Engineer: The target is D-beta-hydroxybutyrate dehydrogenase from Pseudomonadota, possibly just one domain of it, and the binder is a nanobody.

Target sequence: MTSLNGKTALVTGSTSGIGLGIAQVLAQAGANIVLNGFGDSDAALAAIRAIGTEVINHAADMRNSKEIEAMFAVVHERFGALDVLVNNAGIQHVSPIETFDAQKWDDIIAINLSSGFHTTRLALPGMRTRNWGRIINIASVHGLVGSAGKSAYVAAKHGLVQHPVNRLNN

Starting nanobody sequence: QVQLVESGGGMVQPGGSLRLSCAASGFPLRGAMLSWVRRAPGKGPEWVSTILGGDAFTNYADSVKGRFTISRDNAKNTLYLQMNSLKPEDTALYYCAAFDVVEAELHWGQGTQVTVSS

Predicted starting complex, target first:
Amino acid sequence: MTSLNGKTALVTGSTSGIGLGIAQVLAQAGANIVLNGFGDSDAALAAIRAIGTEVINHAADMRNSKEIEAMFAVVHERFGALDVLVNNAGIQHVSPIETFDAQKWDDIIAINLSSGFHTTRLALPGMRTRNWGRIINIASVHGLVGSAGKSAYVAAKHGLVQHPVNRLNN
Amino acid sequence: QVQLVESGGGMVQPGGSLRLSCAASGFPLRGAMLSWVRRAPGKGPEWVSTILGGDAFTNYADSVKGRFTISRDNAKNTLYLQMNSLKPEDTALYYCAAFDVVEAELHWGQGTQVTVSS
């Protein structure tokens, strides 16, 4: 089994649900964890601490690229590097396109699509320099919205987790 | 080498039940994100259910919630899908997928056919 001892993982949208489950698996492999989420993160932090690795939460709003940049600055300051990035943040809204709330549409695009671009662009340079990294993109079947929303999701990837961008190995 | 082998598919009448199995070899299921995905005739893949290896987190597509149950047996290194109250719409090729979160590697089975018809 591959150890992640001494490595740091960020999981977006990870203070509950599947994101927290992923963070627990990574912590059990030895990784220090950066959780991401709003609201009460105490239970999520306690769950990771019980495994025995270091953990912080950052409440960056995944709609906001400046907050994502600030989160990466904190990760770099606290842990020196980011080795594993899990793009899990996402929201769901099902509505006919002709009555779809425009703000909800913009939020879905920002969180489910654009945030992964920003986290990836911030993570890749360091991973390439160290010649090691994992980037995992989680898709949600619950987030499918009308025909316009399907282009923002890769629906064939729901439940598949098919685009680790690359395993960067020595 | 990692292998996933599905079994338990077949023909069943509406309202019936089937239990699918996915036997894993070459890695422990405990450390993986495990999913069932189905592909109905003429359609693309549809996510069905996911379970995480640790303290189990489970989630289901709305179309199967309350009828299907995902589970695993760590001792047998096997993933299961219990399918109850089957409908003709559940007819599909069912795949298991295992995502090794640590290695960032996705593994697929070859699928097992489920046919629900009168």
């Amino acid at each position: 089994m591959t150890s992640l001892n001494g490595k740091t993982a960020l999981v977006t949208g990870s203070t509950s649900g599947i994101g927290l489950g992923i963070a627990q698996v990574l912590a059990q492999a030895g990784a220090n964890i950066v959780l991401n989420g709003f609201g009460d993160s105490d239970a999520a932090l306690a769950a990771i601490r019980a495994i025995g690795t270091e953990v912080i939460n950052h409440a960056a709003d995944m709609r906001n690229s400046k907050e994502i940049e600030a989160m990466f600055a904190v990760v770099h300051e606290r842990f020196g590097a980011l080795d594993v990035l899990v793009n899990n943040a996402g929201i769901q809204h099902v509505s006919p396109i002709e009555t779809f709330d425009a703000q909800k549409w913009d939020d879905i695009i920002a969180i489910n699509l654009s945030s992964g671009f920003h986290t990836t662009r911030l993570a890749l340079p360091g991973m390439r320099t160290r010649n090691w990294g994992r980037i995992i993109n989680i898709a949600s079947v619950h987030g499918l919205v009308g025909s316009a929303g399907k282009s923002a999701y890769v629906a064939a990837k729901h439940g598949l987790v098919q685009h680790p961008v690359n395993r960067l190995n020595n | 080498q990692v292998q996933l082998v599905e079994s338990g598919g077949g023909m069943v009448q509406p309202g019936g039940s089937l239990r699918l199995s996915c036997a894993a070899s070459g890695f422990p299921l405990r450390g993986a994100m495990l999913s069932w995905v189905r592909r109905a005739p003429g359609k693309g893949p549809e996510w069905v259910s996911t379970i995480l290896g640790g303290d189990a987190f489970t989630n289901y597509a709305d179309s199967v919630k309350g009828r299907f149950t995902i589970s695993r047996d760590n001792a047998k290194n096997t993933l299961y899908l219990q399918m109850n109250s089957l409908k003709p719409e559940d007819t599909a090729l069912y795949y298991c997928a295992a995502f090794d979160v640590v290695e960032a590697e996705l593994h697929w089975g070859q699928g097992t056919q489920v046919t629900v018809s009168s």

Where do they meet?

Analyst: The nanobody's CDR loops cover a largely hydrophobic site that includes the target's helical I18, G21, V25 and L26, strand residue I136, and loop residues T2, L4 and H142. Numbering runs sequentially along each chain, without an antibody scheme. All structures and binding effects here are computed, and would take experiments to confirm.

Engineer: Give me a call on the first trial, N59T: keep, cut, or indifferent?

Analyst: Indifferent; predicted binding is flat. N59 in CDR2 hydrogen-bonds to the target's H142, whereas the shorter threonine finds no lasting partner and the nanobody shifts. That bond seems dispensable, and the starting design stays.

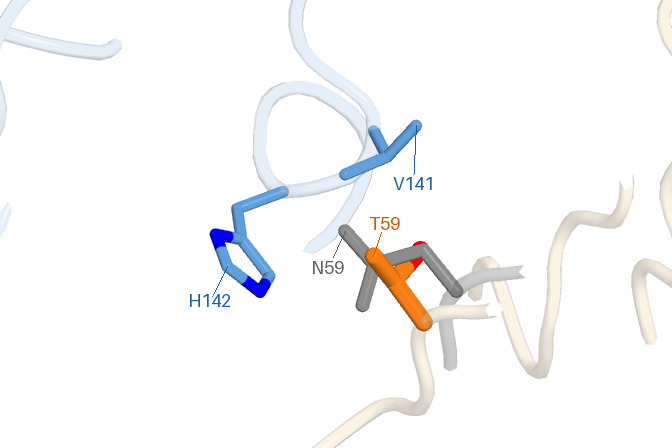
N59T beside target V141 and H142, with the old side chain gray, the new one orange and target residues blue. In every panel, a dashed line is a polar contact in that particular model; the text follows the consensus of the predictions, so the two can differ.

Engineer: Can you tell me whether S35D improves or worsens binding?

Analyst: Neither; it looks neutral in the prediction. The binder repositions, but neither serine nor aspartate at this CDR1 position holds a contact with the target in this trial. Serine stays.

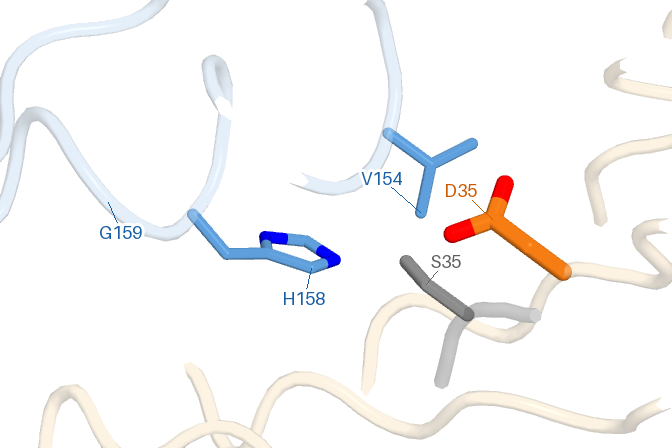
S35D with target V154, H158 and G159.

Engineer: What does V102Q do to binding?

Analyst: It weakens predicted binding. V102 in CDR3 rests against target T2 and L4, a patch that may suit compact, nonpolar valine better than a longer amide. The variant cannot be placed reliably, so its contacts are unknown, and it is dropped.

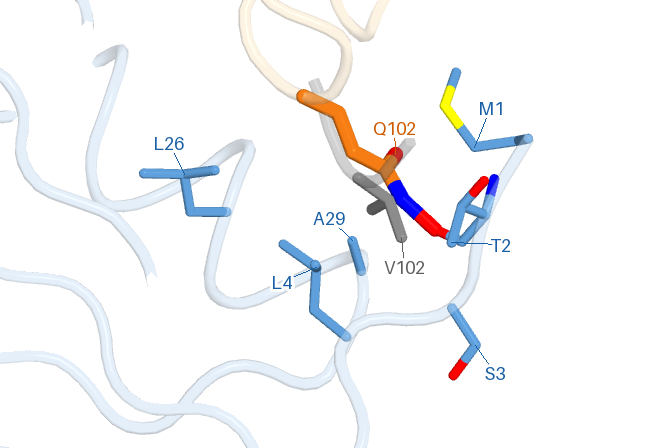
V102Q with target residues including T2, L4, L26 and A29.

Engineer: Summarise the binding consequence of F99W.

Analyst: Reduced binding is predicted, so phenylalanine stays. F99 in CDR3 lies against target I136. The larger tryptophan ring may not fit there, though the modelled complex is too uncertain to show that.

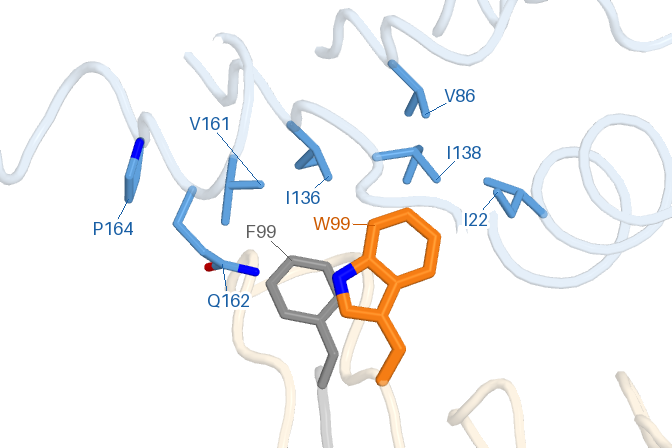
F99W with target residues including I22, I136 and I138.

Engineer: Would L106E disrupt binding?

Analyst: No, it is predicted to enhance binding. L106 in CDR3 has no stable partner, while glutamate lies against target H142 and hydrogen-bonds to its backbone. The nanobody shifts: its M33 meets target V141 and its L52 meets target V25, while framework W47 leaves target V141 and H142. A polar anchor on that loop plausibly outweighs the loss. This variant becomes the best design so far.

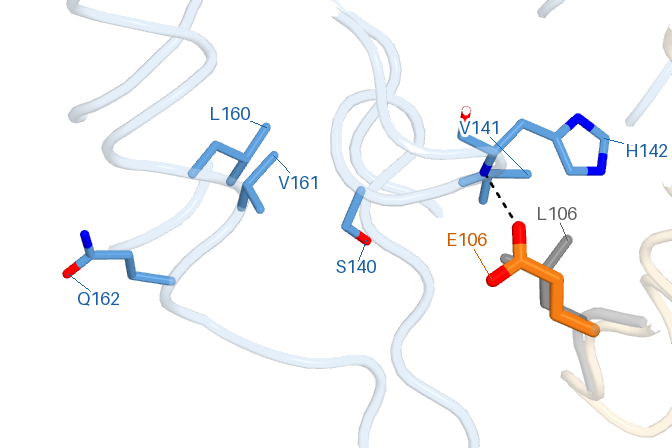
L106E with target residues including S140, V141 and H142.

Engineer: True or false: adding G54P would boost affinity.

Analyst: True, predicted affinity goes up. Glycine at this CDR2 position has no consistent contact, but proline sits against target Q24, which also gains a hydrogen bond from binder D55. Binder M33 picks up target I138, and binder L52 trades target V25 for I18. Proline's ring may both supply contact surface and hold the loop in a useful shape. The mutation is carried forward with L106E.

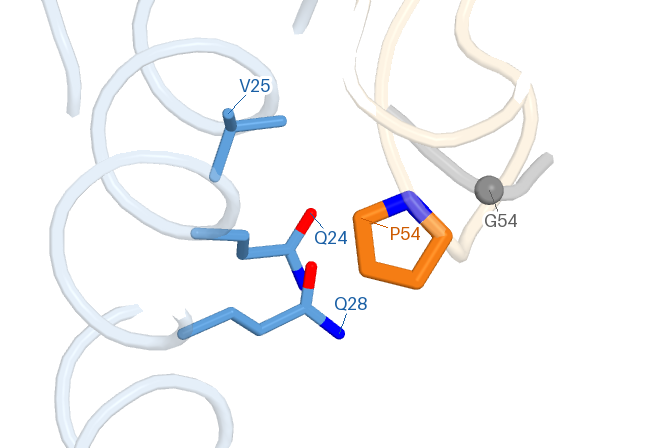
G54P with target Q24, V25 and Q28, the old binder superimposed on the new pose.

Engineer: Keep, cut, or indifferent on D55E?

Analyst: Indifferent; computed binding is flat. Both acids hydrogen-bond from CDR2 to target Q24, so the extra length seems to offer nothing. D55 remains.

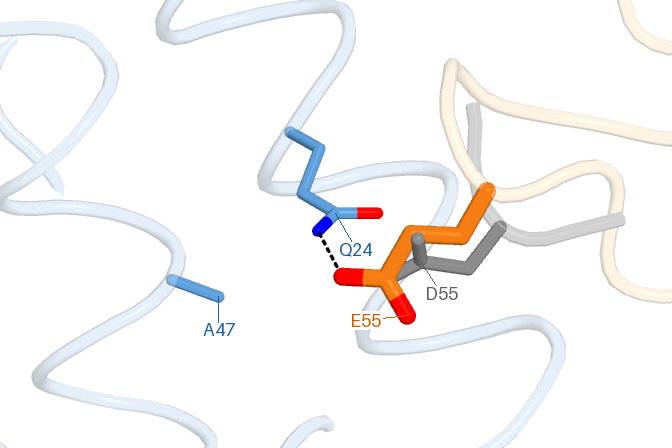
D55E with target Q24 and A47.

Engineer: Does G31L improve or worsen binding?

Analyst: Neither; the prediction is neutral. G31 in CDR1 only grazes target V25, while leucine reaches target M1. Binder E103 gains a salt bridge to target R134 but loses its hydrogen bond to the backbone of target T2. These changes may offset one another, and glycine stays.

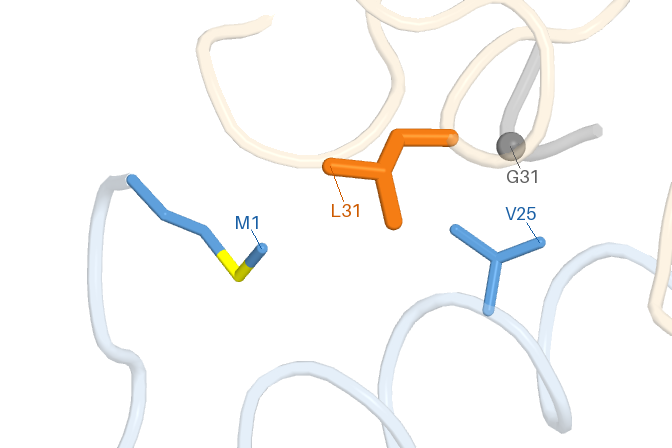
G31L with target M1 and V25.

Engineer: What happens to binding with P54H?

Analyst: It weakens sharply in the prediction. Proline's contact with target Q24 gives way to a histidine that just brushes Q28. The loss spreads along CDR2: D55 no longer hydrogen-bonds to target Q24, L52 leaves target I22, and F57 leaves target L20. This supports the idea that proline organises the loop, and P54 is retained.

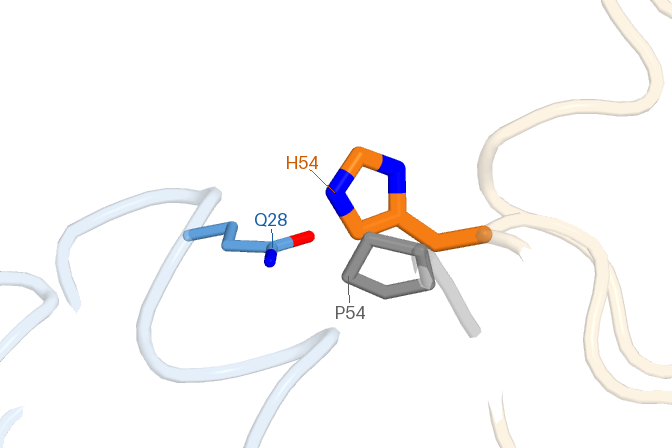
P54H with target Q28, the old binder superimposed on the new pose.

Engineer: Sum up what L52V means for binding.

Analyst: Greatly enhanced binding is predicted. Valine in CDR2 touches the same target residues as leucine, I18, G21 and I22, and binder N59 now also meets I18. The contacts alone hardly explain so large a gain. Since target G21 has no side chain, a shorter, beta-branched residue may let the loop settle closer to the helix. L52V joins G54P and L106E in the best design so far.

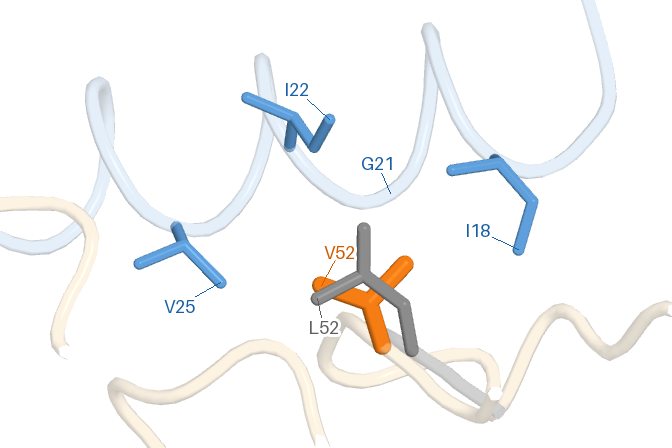
L52V with target I18, G21, I22 and V25.

Engineer: Would L34N disrupt binding?

Analyst: No, modelled binding looks undisturbed. Neither residue at this CDR1 position engages the target steadily. Binder E103 gains contact with target T2 and a salt bridge to R134, without evident benefit, so L34 stays.

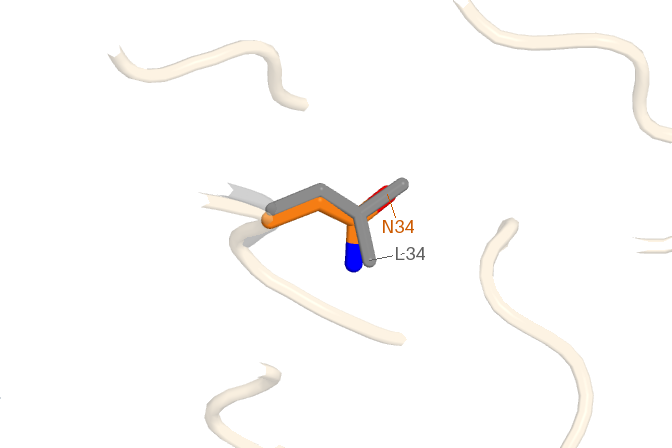
L34N, with no target residue near enough to draw.

Engineer: True or false: T58D would raise affinity.

Analyst: False; expected affinity stays level. Threonine and aspartate both merely skim target I18, so this CDR2 side chain probably contributes little to the interface. The mutation is set aside.

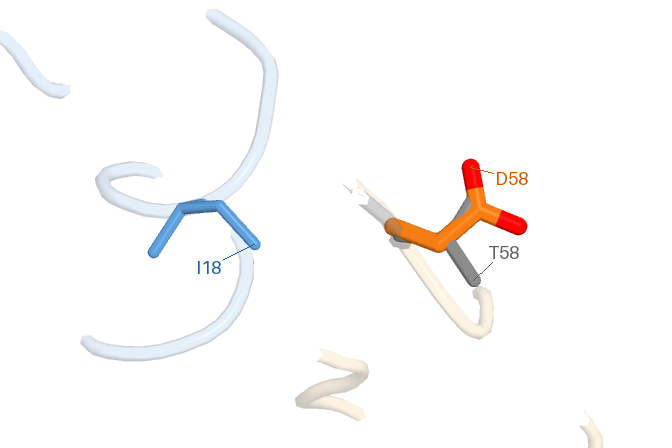
T58D with target I18.

Engineer: What is your call on G31F: keep, cut, or indifferent?

Analyst: Indifferent; predicted binding is flat. Phenylalanine lies against target V25 and Q28, where glycine scarcely reaches V25. As with leucine here, more hydrophobic contact brings no clear return, perhaps because this is the rim of the site. G31 remains.

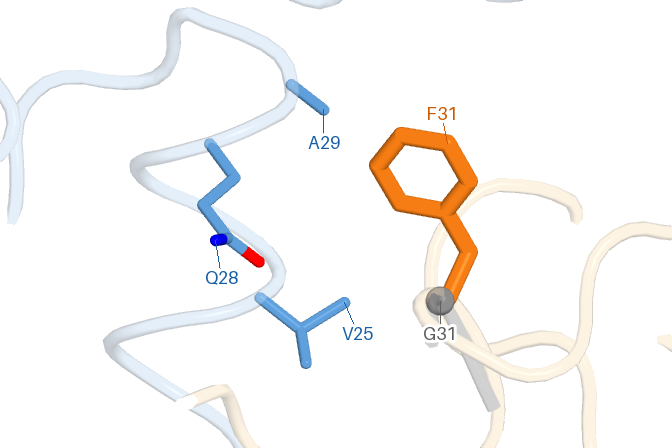
G31F with target V25, Q28 and A29.

Engineer: Is binding better or worse with T58S?

Analyst: Neither; it is computed to be neutral. Serine keeps the same marginal contact with target I18, and binder E103 adds contact with target T2. Threonine's methyl group appears unimportant, but removing it gains nothing, so T58 stays.

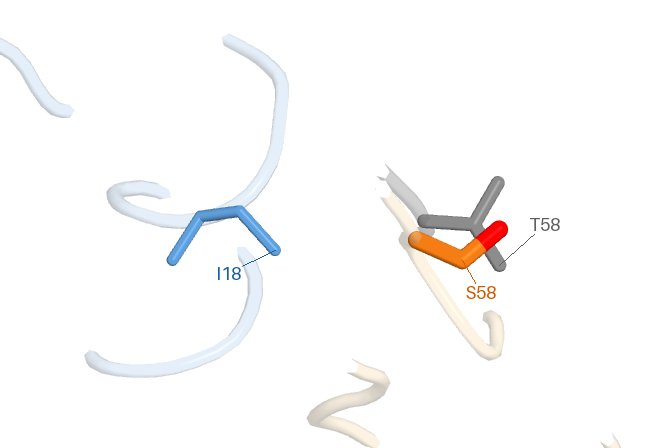
T58S with target I18.

Engineer: What does T50V do to binding?

Analyst: Nothing notable; predicted binding holds steady. Swapping a hydroxyl for a methyl in CDR2 preserves contact with target I18 and adds H142. Binder F57 also meets target I18, and binder E103 meets target T2. Either similarly shaped side chain seems to fit, and T50 is retained.

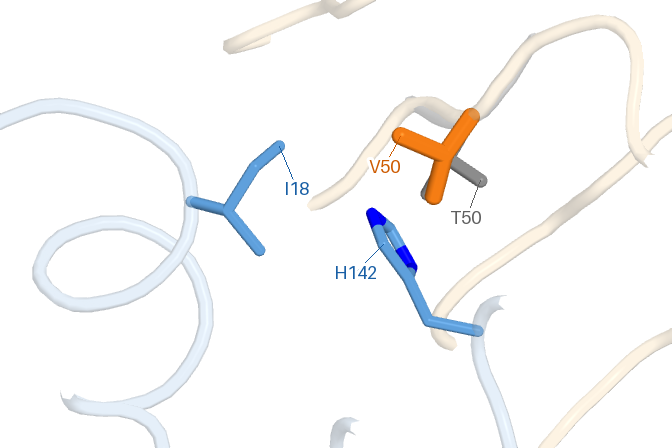
T50V with target I18 and H142.

Engineer: Summarise the effect of G53A on binding.

Analyst: Much reduced binding is predicted. G53 in CDR2 lightly touches target G21, Q24 and V25. Alanine brushes only G21 and V25, and binder N59 loses target I18. Those changes are small for such a drop. The methyl may hold the loop off the helix, or the turn may need backbone angles that favor glycine. The mutation is dropped.

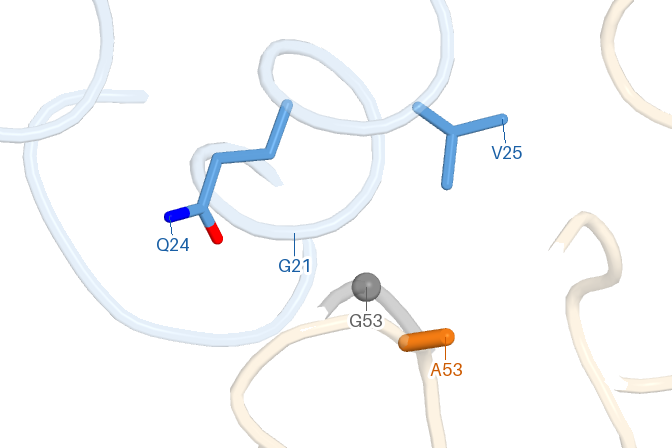
G53A with target G21, Q24 and V25.

Engineer: Would F57Y disrupt binding?

Analyst: No, it looks undisturbed in the prediction. Either CDR2 ring covers target G17, L20 and G21, so the hydroxyl seems tolerated. Binder W47 gains target V141, while binder F99 loses it and binder S35 loses a hydrogen bond to target H142. F57 stays.

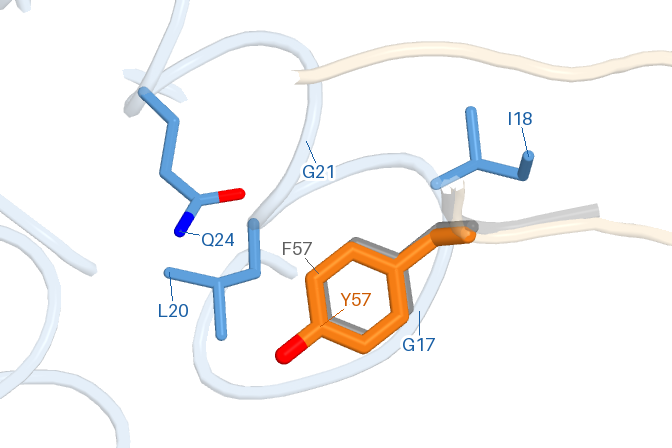
F57Y with target residues including G17, L20 and G21.

Engineer: True or false: R30L would boost affinity.

Analyst: False; computed affinity stays level. Arginine in CDR1 only grazes target V25, and leucine is just as loosely placed near V25 and Q28. The charge seems to matter little here, and R30 remains.

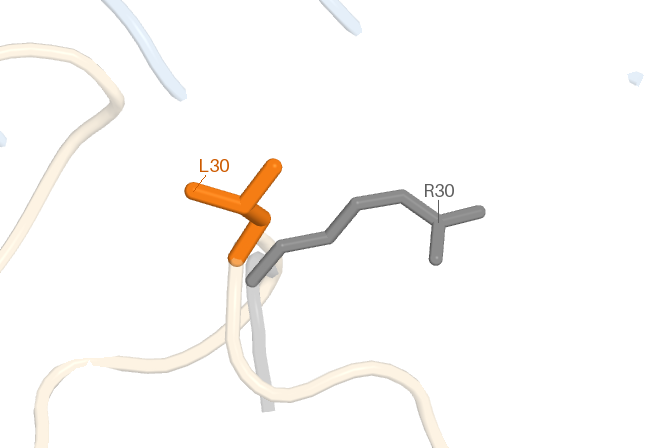
R30L, with no target residue close enough to show.

Engineer: Which design comes out best overall?

Analyst: The one carrying L52V, G54P and L106E. It is predicted to bind far better than the starting design, and its interface is modelled with confidence.

Its sequence: QVQLVESGGGMVQPGGSLRLSCAASGFPLRGAMLSWVRRAPGKGPEWVSTIVGPDAFTNYADSVKGRFTISRDNAKNTLYLQMNSLKPEDTALYYCAAFDVVEAEEHWGQGTQVTVSS

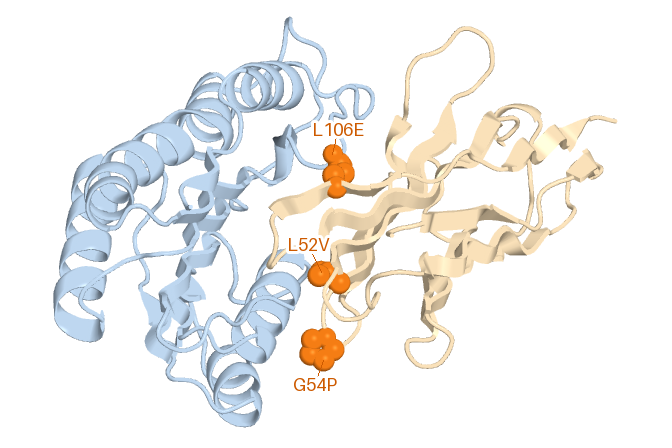
The whole final complex, with the target pale blue, the binder pale orange and the side chains that differ from the start as orange spheres.

Engineer: What does this target want from a binder?

Analyst: The predictions favor a compact CDR2 fitted closely to the target helix. That means valine at binder position 52 over target I18, G21 and I22, glycine at 53, and proline at 54 against target Q24 and Q28. Beside them, either acid at 55 can hydrogen-bond to target Q24, and phenylalanine or tyrosine serves at 57.

In CDR3, they favor phenylalanine at 99 against target I136 and V141, a small hydrophobic residue at 102 against target T2, L4 and A29, and glutamate at 106 hydrogen-bonding to target H142. The final model also has binder M33 on target I22, I138 and V141, binder E103 and E105 forming salt bridges with target R167, and framework V37, P45 and W47 around target L144, though no trial tests those positions.

The predictions argue against alanine at binder position 53 and histidine at 54 most strongly, and also against tryptophan at 99 and glutamine at 102. The mutations tried at 30, 31, 34, 50 and 58 make little difference, even when they add contacts. Those at 35 and 59 are neutral too, but are tried only on the starting design, and both positions have different contacts in the final one. Overall, the predictions favor a close fit on the helix and a polar anchor at target H142 over added bulk.